The target is the KH-like domain of the GTPase Der from Symbiobacterium thermophilum.

Target sequence: RRISTRELNDLVREAVALNPPPSDKGRRLKIFYATQPHVSPPGFVFFVNDSELVHFSYQRYLENQLRQTYAFEGTPINLYFRTRE

Starting nanobody, numbered sequentially along the chain: DVQLVESGGGSVQAGGSLRLSCAASGKTDGLYIRGWFRQAPGKEREGVAAGVFVIGSTYYADSVKGRFTVSLDNAENTVYLQMNSLKPEDTALYYCAAGDGEIAAILSPSEYEYWGQGTQVTVSS

Backbone model:
């Protein structure tokens, strides 16, 4: 299933508001926007300030938000984090 | 090295419409967000509407939802704010801004690096 870019980024805004990313050594993860380039299986790319700031627990949190909102239970979904220049 | 020039401000009766434009020039590579902000005398600058060039998504303050529309023109490096059903409380100096900030705070002035000089919008009752 393809999620519209508008819906995906609305979810990102809401997810970050509910649970802001933790700070690590005075820096915190910032998500600039997200896209869904793949559908089989669903694959989501999050463009961020520094992919090294993505803690596994936060990746799991984002994954759970996607599964709950778009009914991906039992479906493999892939999340990718890319540092924007 | 980046300049933003607003136009389209003016005076209008309540219920009327105005369309603001903001043309960007210079090295705008990497400035993926555009925002419209406003400031009335004695108040803090507040976010009104914003958009993301890369994905075309737009976002609005609750006070303007359904009345204002942001549109983005990549070819002209220009962002527009269509303001319909204007109210006296919309009276303010309106600023265009460009930045590379995070989407969760797209209506926050802190996410924007470059700012225009502003264009006055006055709505009479």
């Amino acid at each position: 299933r393809r999620i519209s870019t508008r819906e995906l980024n609305d979810l990102v805004r809401e997810a970050v508001a509910l649970n802001p990313p933790p700070s690590d050594k005075g820096r915190r993860l910032k998500i600039f926007y997200a896209t869904q380039p793949h559908v089989s299986p669903p694959g989501f790319v999050f463009f961020v300030n520094d992919s090294e700031l993505v803690h596994f627990s936060y990746q799991r949190y984002l994954e759970n938000q996607l599964r709950q909102t778009y009914a991906f239970e039992g479906t493999p979904i892939n999340l990718y984090f890319r540092t924007r220049e | 090295d980046v300049q933003l020039v607003e136009s389209g401000g003016g005076s209008v009766q309540a219920g009327g419409s105005l369309r603001l434009s903001c043309a960007a020039s210079g090295k705008t590579d990497g400035l993926y967000i555009r925002g419209w902000f406003r400031q009335a005398p004695g108040k803090e600058r507040e976010g009104v509407a914003a958009g993301v060039f890369v994905i075309g998504s737009t976002y609005y303050a609750d006070s303007v939802k359904g009345r204002f529309t942001v549109s983005l023109d990549n070819a002209e490096n220009t962002v527009y704010l269509q303001m319909n059903s204007l109210k006296p409380e919309d009276t303010a100096l309106y600023y265009c801004a460009a930045g590379d900030g995070e989407i969760a705070a797209i209506l926050s002035p802190s996410e924007y690096e470059y700012w225009g000089q502003g264009t006055q919008v006055t709505v009479s009752s």

All structures here, and all verdicts on whether binding rises, falls or holds, are computed rather than measured.

I'm tempted to skip the nanobody variant with Tyr59→Phe and Ala104→Ser. Would I miss a better binder?

Prediction: No, it binds about the same, so the starting design stays. In CDR2, Phe59 keeps the tyrosine's packing against target Arg13 and adds target Asn9, suggesting the hydroxyl is dispensable. In CDR3, serine rests on target Val16 as alanine did.

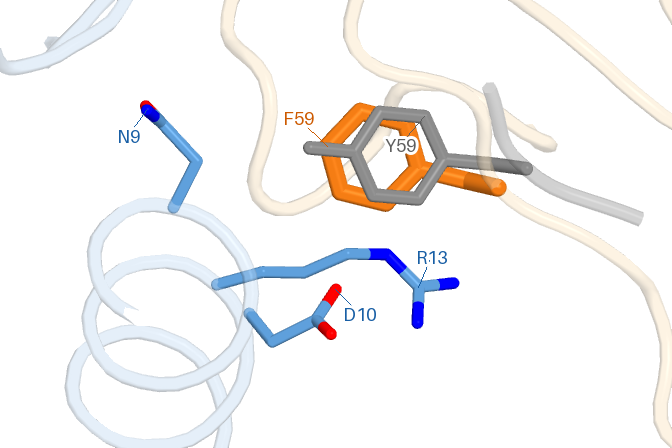
Tyr59→Phe, with the old side chain gray, the new one orange, and target Asn9, Asp10 and Arg13 blue. In every panel, a dashed line is a polar contact in that particular model; the description keeps to bonds found in a majority of the models.

Quick check on Asp100→Glu with Ile103→Leu in CDR3: gain, loss, or wash?

Prediction: A wash. The longer Glu100 keeps a backbone hydrogen bond to target Arg84 and adds a salt bridge. Leu103 retains the main-chain pairing with target Ile31, but trades packing on target Phe32 for Val12 and loses a hydrogen bond to target Arg13.

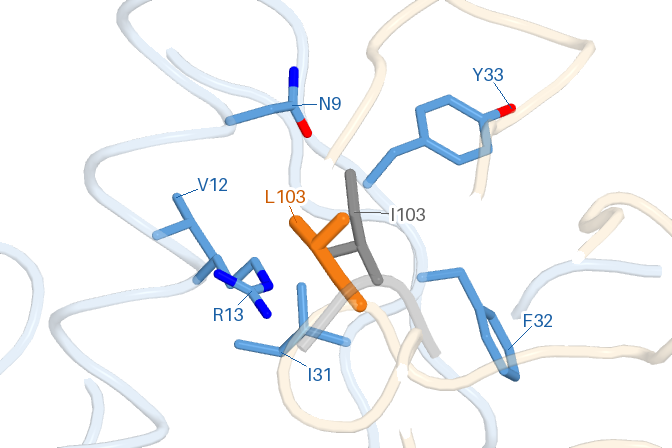
Ile103→Leu among target Asn9, Val12, Arg13, Ile31 and Phe32.

Will Gly101→Leu with Ile103→Met bind the target worse?

Prediction: Yes, far worse, with no reliable pose. Gly101 only grazed target Phe32, while Ile103 packed against target Asn9, Arg13 and Phe32. Leucine may crowd the loop, or flexible methionine may fit less snugly than a branched side chain.

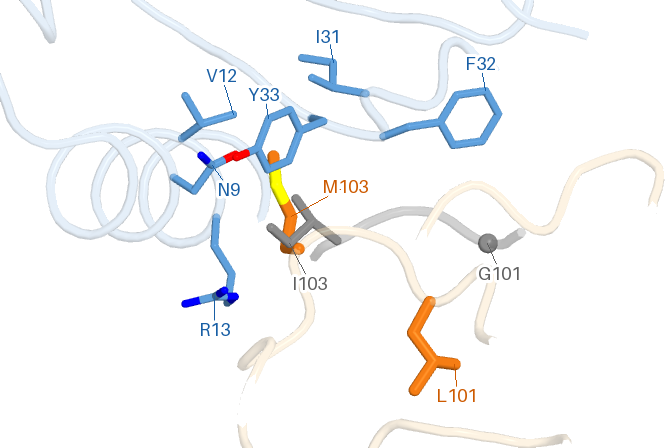
Ile103→Met and Gly101→Leu near target Asn9, Arg13, Ile31 and Phe32.

Leu31→Asn plus Val52→Asn: good idea or bad idea for binding?

Prediction: Good idea; affinity rises, making this the best design so far. Position 31 in CDR1 has no lasting target contact either way, and Asn52 in CDR2 only begins to brush target Phe32 and Tyr33. The binder's Ile103 gains a main-chain hydrogen bond with target Phe32 as Asp100 loses its bond to target Arg84, so the benefit may be indirect.

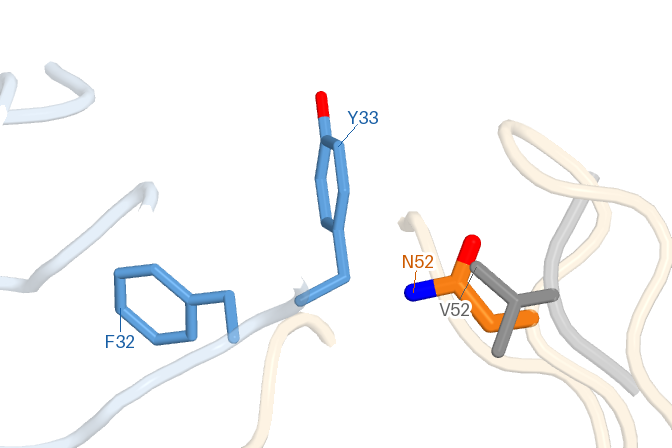
Val52→Asn beside target Phe32 and Tyr33.

Would leaving out Asn52→His with Tyr59→Asp mean missing a better binder?

Prediction: No, binding falls sharply. His52 loses touch with the target, and Asp59 hardly reaches target Arg13, where tyrosine packed. The binder's Ile103 also loses Arg13, and new hydrogen bonds elsewhere do not compensate. That arginine may prefer a ring at 59 to a short acid.

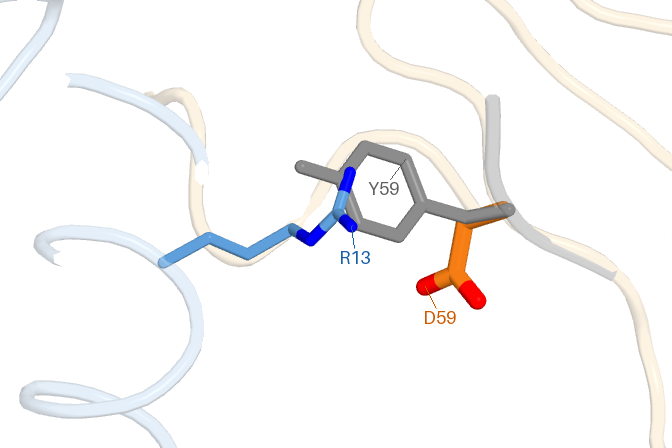
Tyr59→Asp near target Arg13, with the old binder laid onto the new pose.

How about Ile55→Trp with Glu102→Phe: gain, loss, or wash?

Prediction: A large loss, and the model finds no convincing complex. Ile55 in CDR2 lay against target Thr5, Asn9 and Tyr33, where tryptophan may be too bulky. Phenylalanine also removes the charge that let Glu102 form a salt bridge with target Arg28 while packing on Lys30.

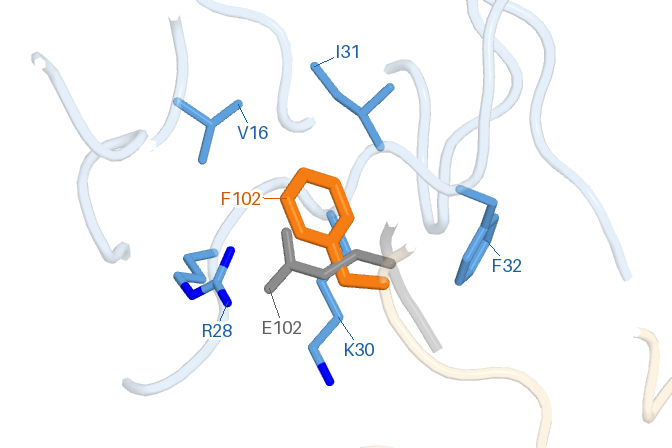
Glu102→Phe near target Arg28 and Lys30, with the variant laid onto the earlier design's pose.

Is the Tyr32→Val, Ala104→Gly variant going to bind worse?

Prediction: Yes, much worse, and its placement is uncertain. The binder's Tyr32 packed on and hydrogen-bonded to target Arg84, and valine has neither ring nor hydroxyl. Glycine removes the methyl that met target Val16 and may loosen CDR3.

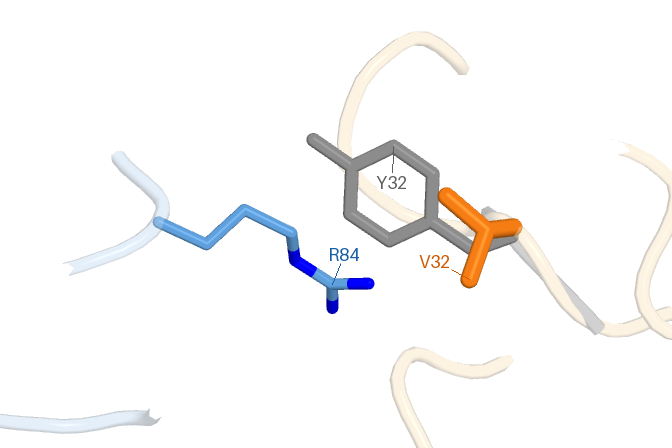
Tyr32→Val next to target Arg84.

Is Asp100→Ser with Ala104→Asn a good idea or a bad one?

Prediction: Bad; binding drops steeply and no dependable pose emerges. Asp100 only skimmed target Phe32, but its charge may suit the basic residues nearby. Asparagine may be too large for alanine's place against target Val16.

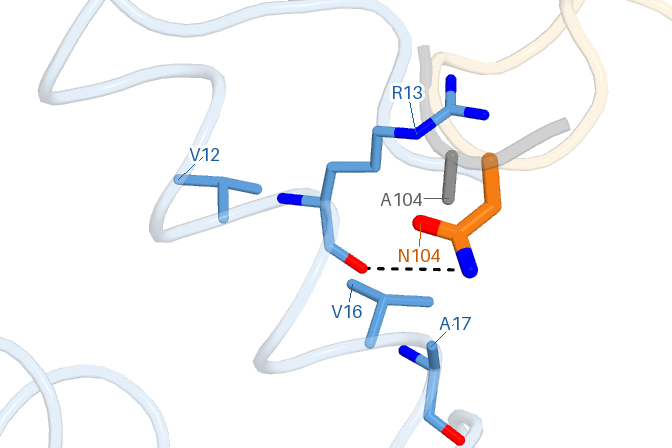
Ala104→Asn facing target Val12, Arg13, Val16 and Ala17.

Suppose I drop Gly101→Pro with Glu102→Asp. Do I miss a better binder?

Prediction: Yes, keep it; it binds better and becomes the best design so far. Pro101 lightly touches target Lys30 as well as Phe32, and Asp102 preserves the Arg28 salt bridge and Lys30 packing. The binder's Asp100 now engages target Lys30 and Phe32, and Asn31 replaces Tyr32 in packing on target Arg84. Proline may stiffen the loop in a useful shape, though neither mutation is tested alone.

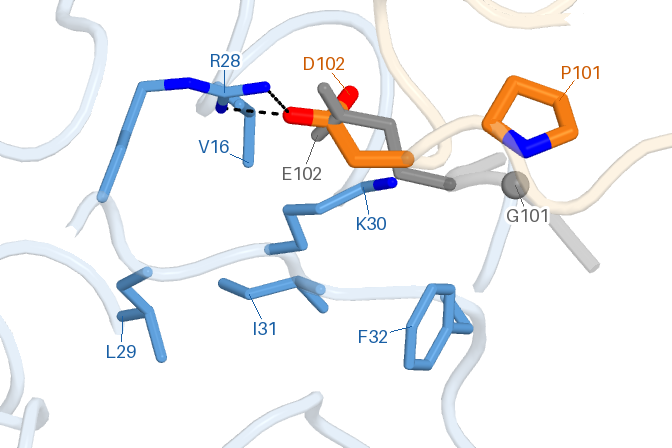
Glu102→Asp and Gly101→Pro near target Arg28, Lys30 and Phe32.

Gain, loss, or wash for Asn31→Lys with Ile106→Val?

Prediction: A wash, so neither is carried forward. Lys31 exchanges packing on target Arg84 for a hydrogen bond to the backbone of target Glu85. Position 106 in CDR3 stays at the fringe of target Arg13. The binder's Asp102 swaps its Arg28 salt bridge for a bond to the target's Ile31 backbone.

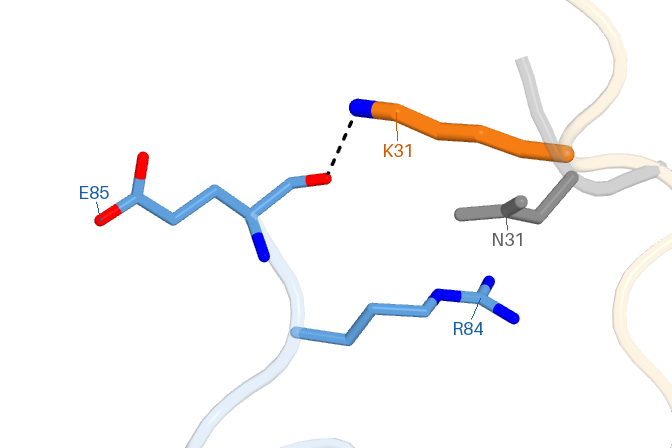
Asn31→Lys beside target Arg84 and Glu85.

Does Tyr59→Arg with Asp102→Gln weaken binding?

Prediction: Yes, greatly, leaving no trustworthy pose. Arg59 puts a positive charge where tyrosine lay on target Arg13, and Gln102 removes the negative charge by target Arg28 and Lys30. Both probably suit this basic surface poorly.

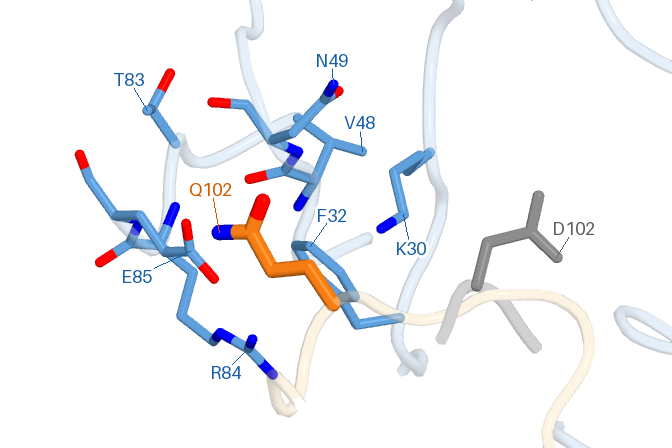
Asp102→Gln with target Lys30, Phe32 and Arg84, the variant laid onto the earlier design's pose.

And Asn31→Trp with Asp102→Tyr, good idea or bad?

Prediction: Bad; affinity falls a long way, and the complex is not placed with confidence. Tryptophan adds bulk where Asn31 met target Arg84, and tyrosine cannot form aspartate's salt bridge with target Arg28. Either could be responsible.

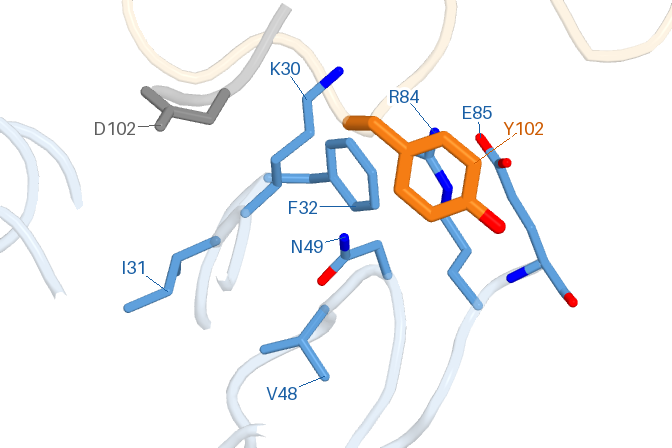
Asp102→Tyr with target Lys30, Phe32 and Arg84, the variant laid onto the earlier design's pose.

If I pass over Ser57→Leu with Ala104→Ser, am I missing a better binder?

Prediction: Yes, it binds better and is now the best design so far. Ser57 in CDR2 only grazed target Asn9, whereas leucine packs along the target helix at Thr5, Arg6 and Asn9. The binder's Thr58 gains a backbone hydrogen bond to Arg6, and Asp102 trades target Arg28 for the Ile31 backbone. Ser104 keeps alanine's contacts with target Val16 and Ala17, so leucine is the likelier contributor.

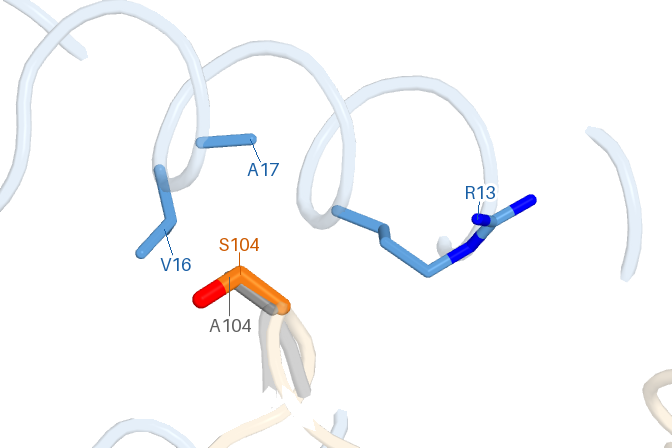
Ala104→Ser against target Arg13, Val16 and Ala17.

Quick check on Pro101→Asp with Ser104→Asp: gain, loss, or wash?

Prediction: A heavy loss, with no settled pose. Asp101 gives up proline's rigidity beside target Lys30 and Phe32, and Asp104 brings a charge to the nonpolar target Val16 and Ala17. Extra acid apparently does not help just anywhere, even on a basic target.

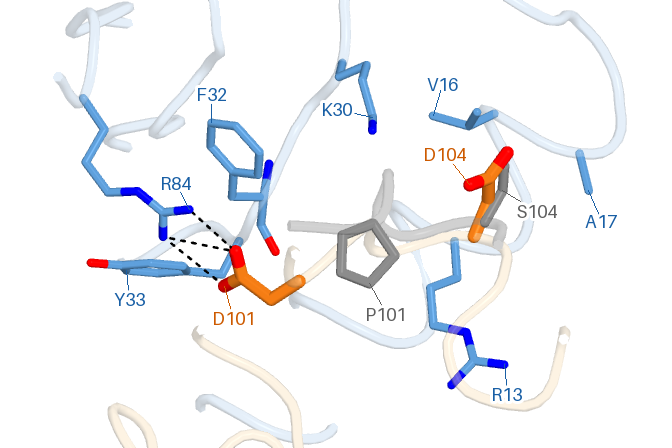
Ser104→Asp and Pro101→Asp near target Val16, Ala17, Lys30 and Phe32.

Will the Asp100→His, Asp102→Phe variant bind worse?

Prediction: Yes, far worse. His100 packs on and hydrogen-bonds to target Arg84, but loses aspartate's salt bridge there and its contacts with target Lys30 and Phe32. Phe102 still lies on Lys30 but cannot make the side-chain hydrogen bond to the target's Ile31 backbone. Rings seem poor substitutes for these acids.

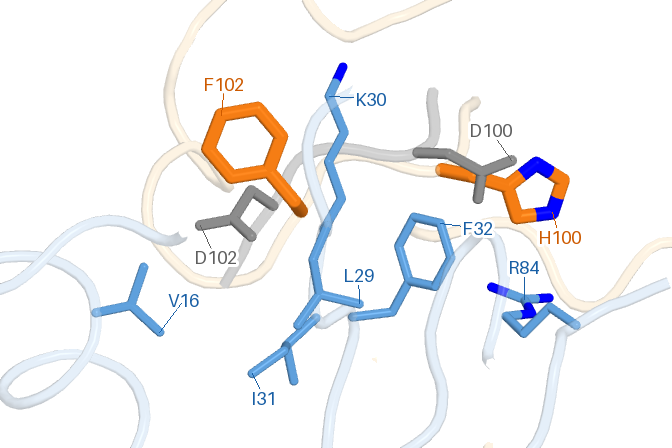
Asp102→Phe and Asp100→His near target Lys30, Ile31, Phe32 and Arg84.

Asn52→Ser together with Asp102→Ser: good or bad for binding?

Prediction: Bad; the drop is large and no clear pose remains. Asn52 only brushed target Phe32 and Tyr33, while Asp102 held target Lys30 and Ile31. Serine is small and polar, so its lack of charge at 102 is a plausible cause, though position 52 may contribute.

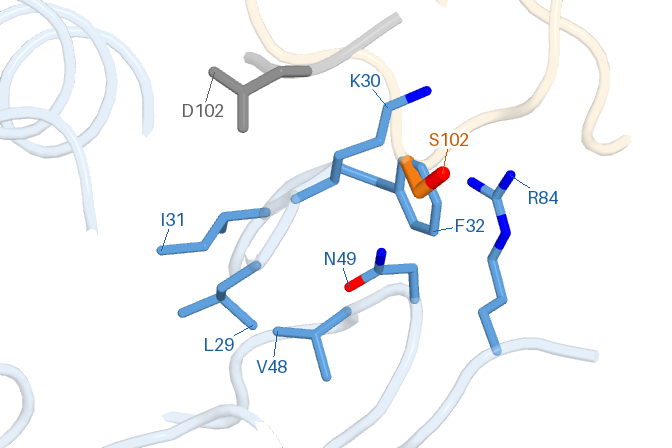
Asp102→Ser with target Lys30, Ile31 and Phe32, the variant laid onto the earlier design's pose.

I could drop Val54→Ile with Leu57→Ser. Would that cost me a better binder?

Prediction: No, binding declines. In CDR2, Ile54 skims target Tyr33 just as valine did. Serine reduces leucine's packing on target Thr5, Arg6 and Asn9 to glancing contact, the likelier cause, and the binder's Ile103 loses its packing on target Val16.

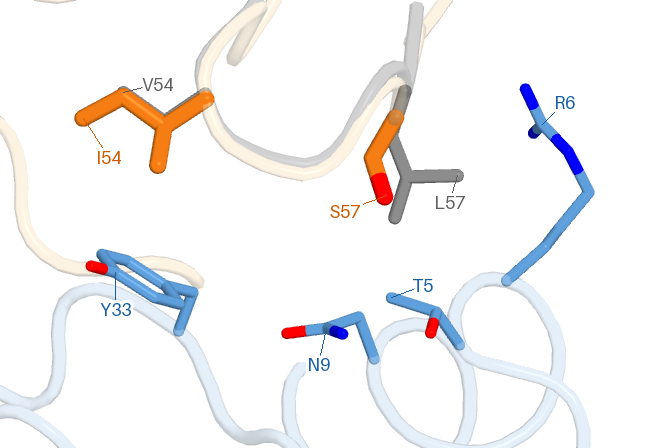
Leu57→Ser and Val54→Ile near target Thr5, Arg6, Asn9 and Tyr33.

Leu57→Ser with Ser104→Gly: gain, loss, or wash?

Prediction: A loss. Ser57 again makes only faint contact with the target helix, and the binder's Thr58 loses its hydrogen bond to target Arg6. Without a side chain, Gly104 no longer packs against target Val16 and Ala17. Both sites seem underfilled.

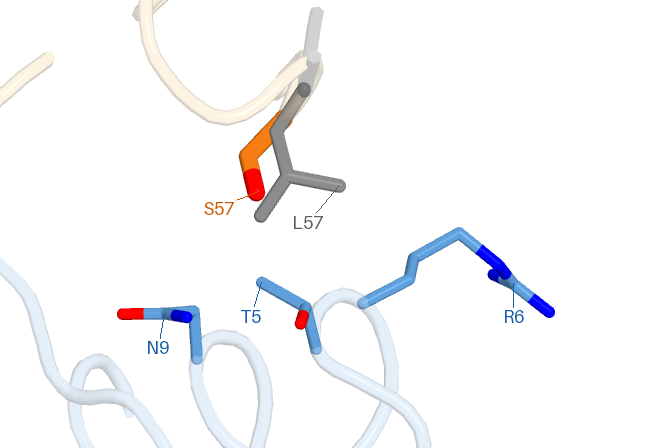
Leu57→Ser beside target Thr5, Arg6 and Asn9.

Is Leu57→Phe with Ser104→Ala going to bind worse?

Prediction: Yes, worse. Ala104 keeps serine's contacts, but Phe57 packs only on target Asn9, giving up Thr5 and Arg6, and the binder's Ile55 also loses Thr5. New salt bridges from Asp102 and Glu111 to target Arg28 do not make up the difference. Leucine's shape appears to matter beyond its hydrophobicity.

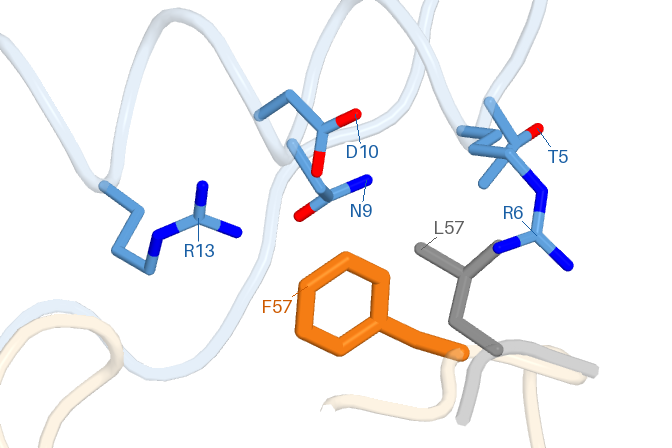
Leu57→Phe beside target Thr5, Arg6 and Asn9.

Which design is best overall?

Prediction: The one carrying Leu31→Asn, Val52→Asn, Ser57→Leu, Gly101→Pro, Glu102→Asp and Ala104→Ser. It binds far better than the start, with a confidently modelled interface.

Final sequence: DVQLVESGGGSVQAGGSLRLSCAASGKTDGNYIRGWFRQAPGKEREGVAAGNFVIGLTYYADSVKGRFTVSLDNAENTVYLQMNSLKPEDTALYYCAAGDPDISAILSPSEYEYWGQGTQVTVSS

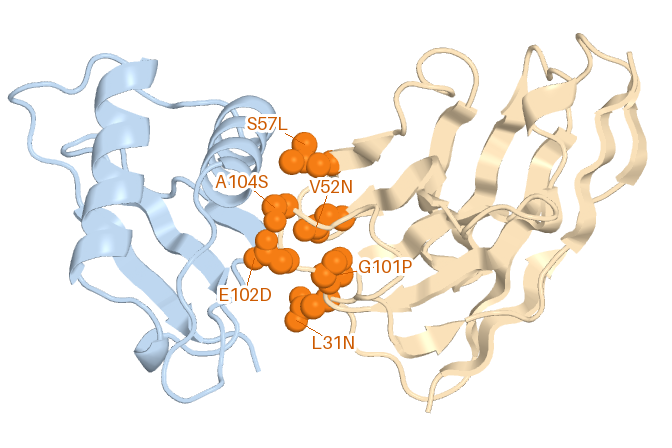
The final complex, target pale blue and binder pale orange, with side chains that differ from the start as orange spheres.

What does this target want from a binder?

Along the target's helix, the predictions favor well-fitted packing: Ile55 against target Thr5 and nearby Tyr33, Leu57 against Thr5, Arg6 and Asn9, and an aromatic ring at 59 against Arg13. Position 103 suits isoleucine or leucine, which packs on the helix while pairing its backbone with target Ile31. Position 104 suits a small alanine or serine against target Val16 and Ala17.

Near target Arg28, Lys30 and Arg84, they favor acids at binder positions 100 and 102 with proline between them, supported by Glu111 pairing with Lys30 and Asn31 resting on Arg84.

They disfavor removing either acid, charging position 59, enlarging 55, putting serine or phenylalanine at 57, and putting glycine, asparagine or aspartate at 104. Since the mutations all come in pairs, each single-position preference is an inference.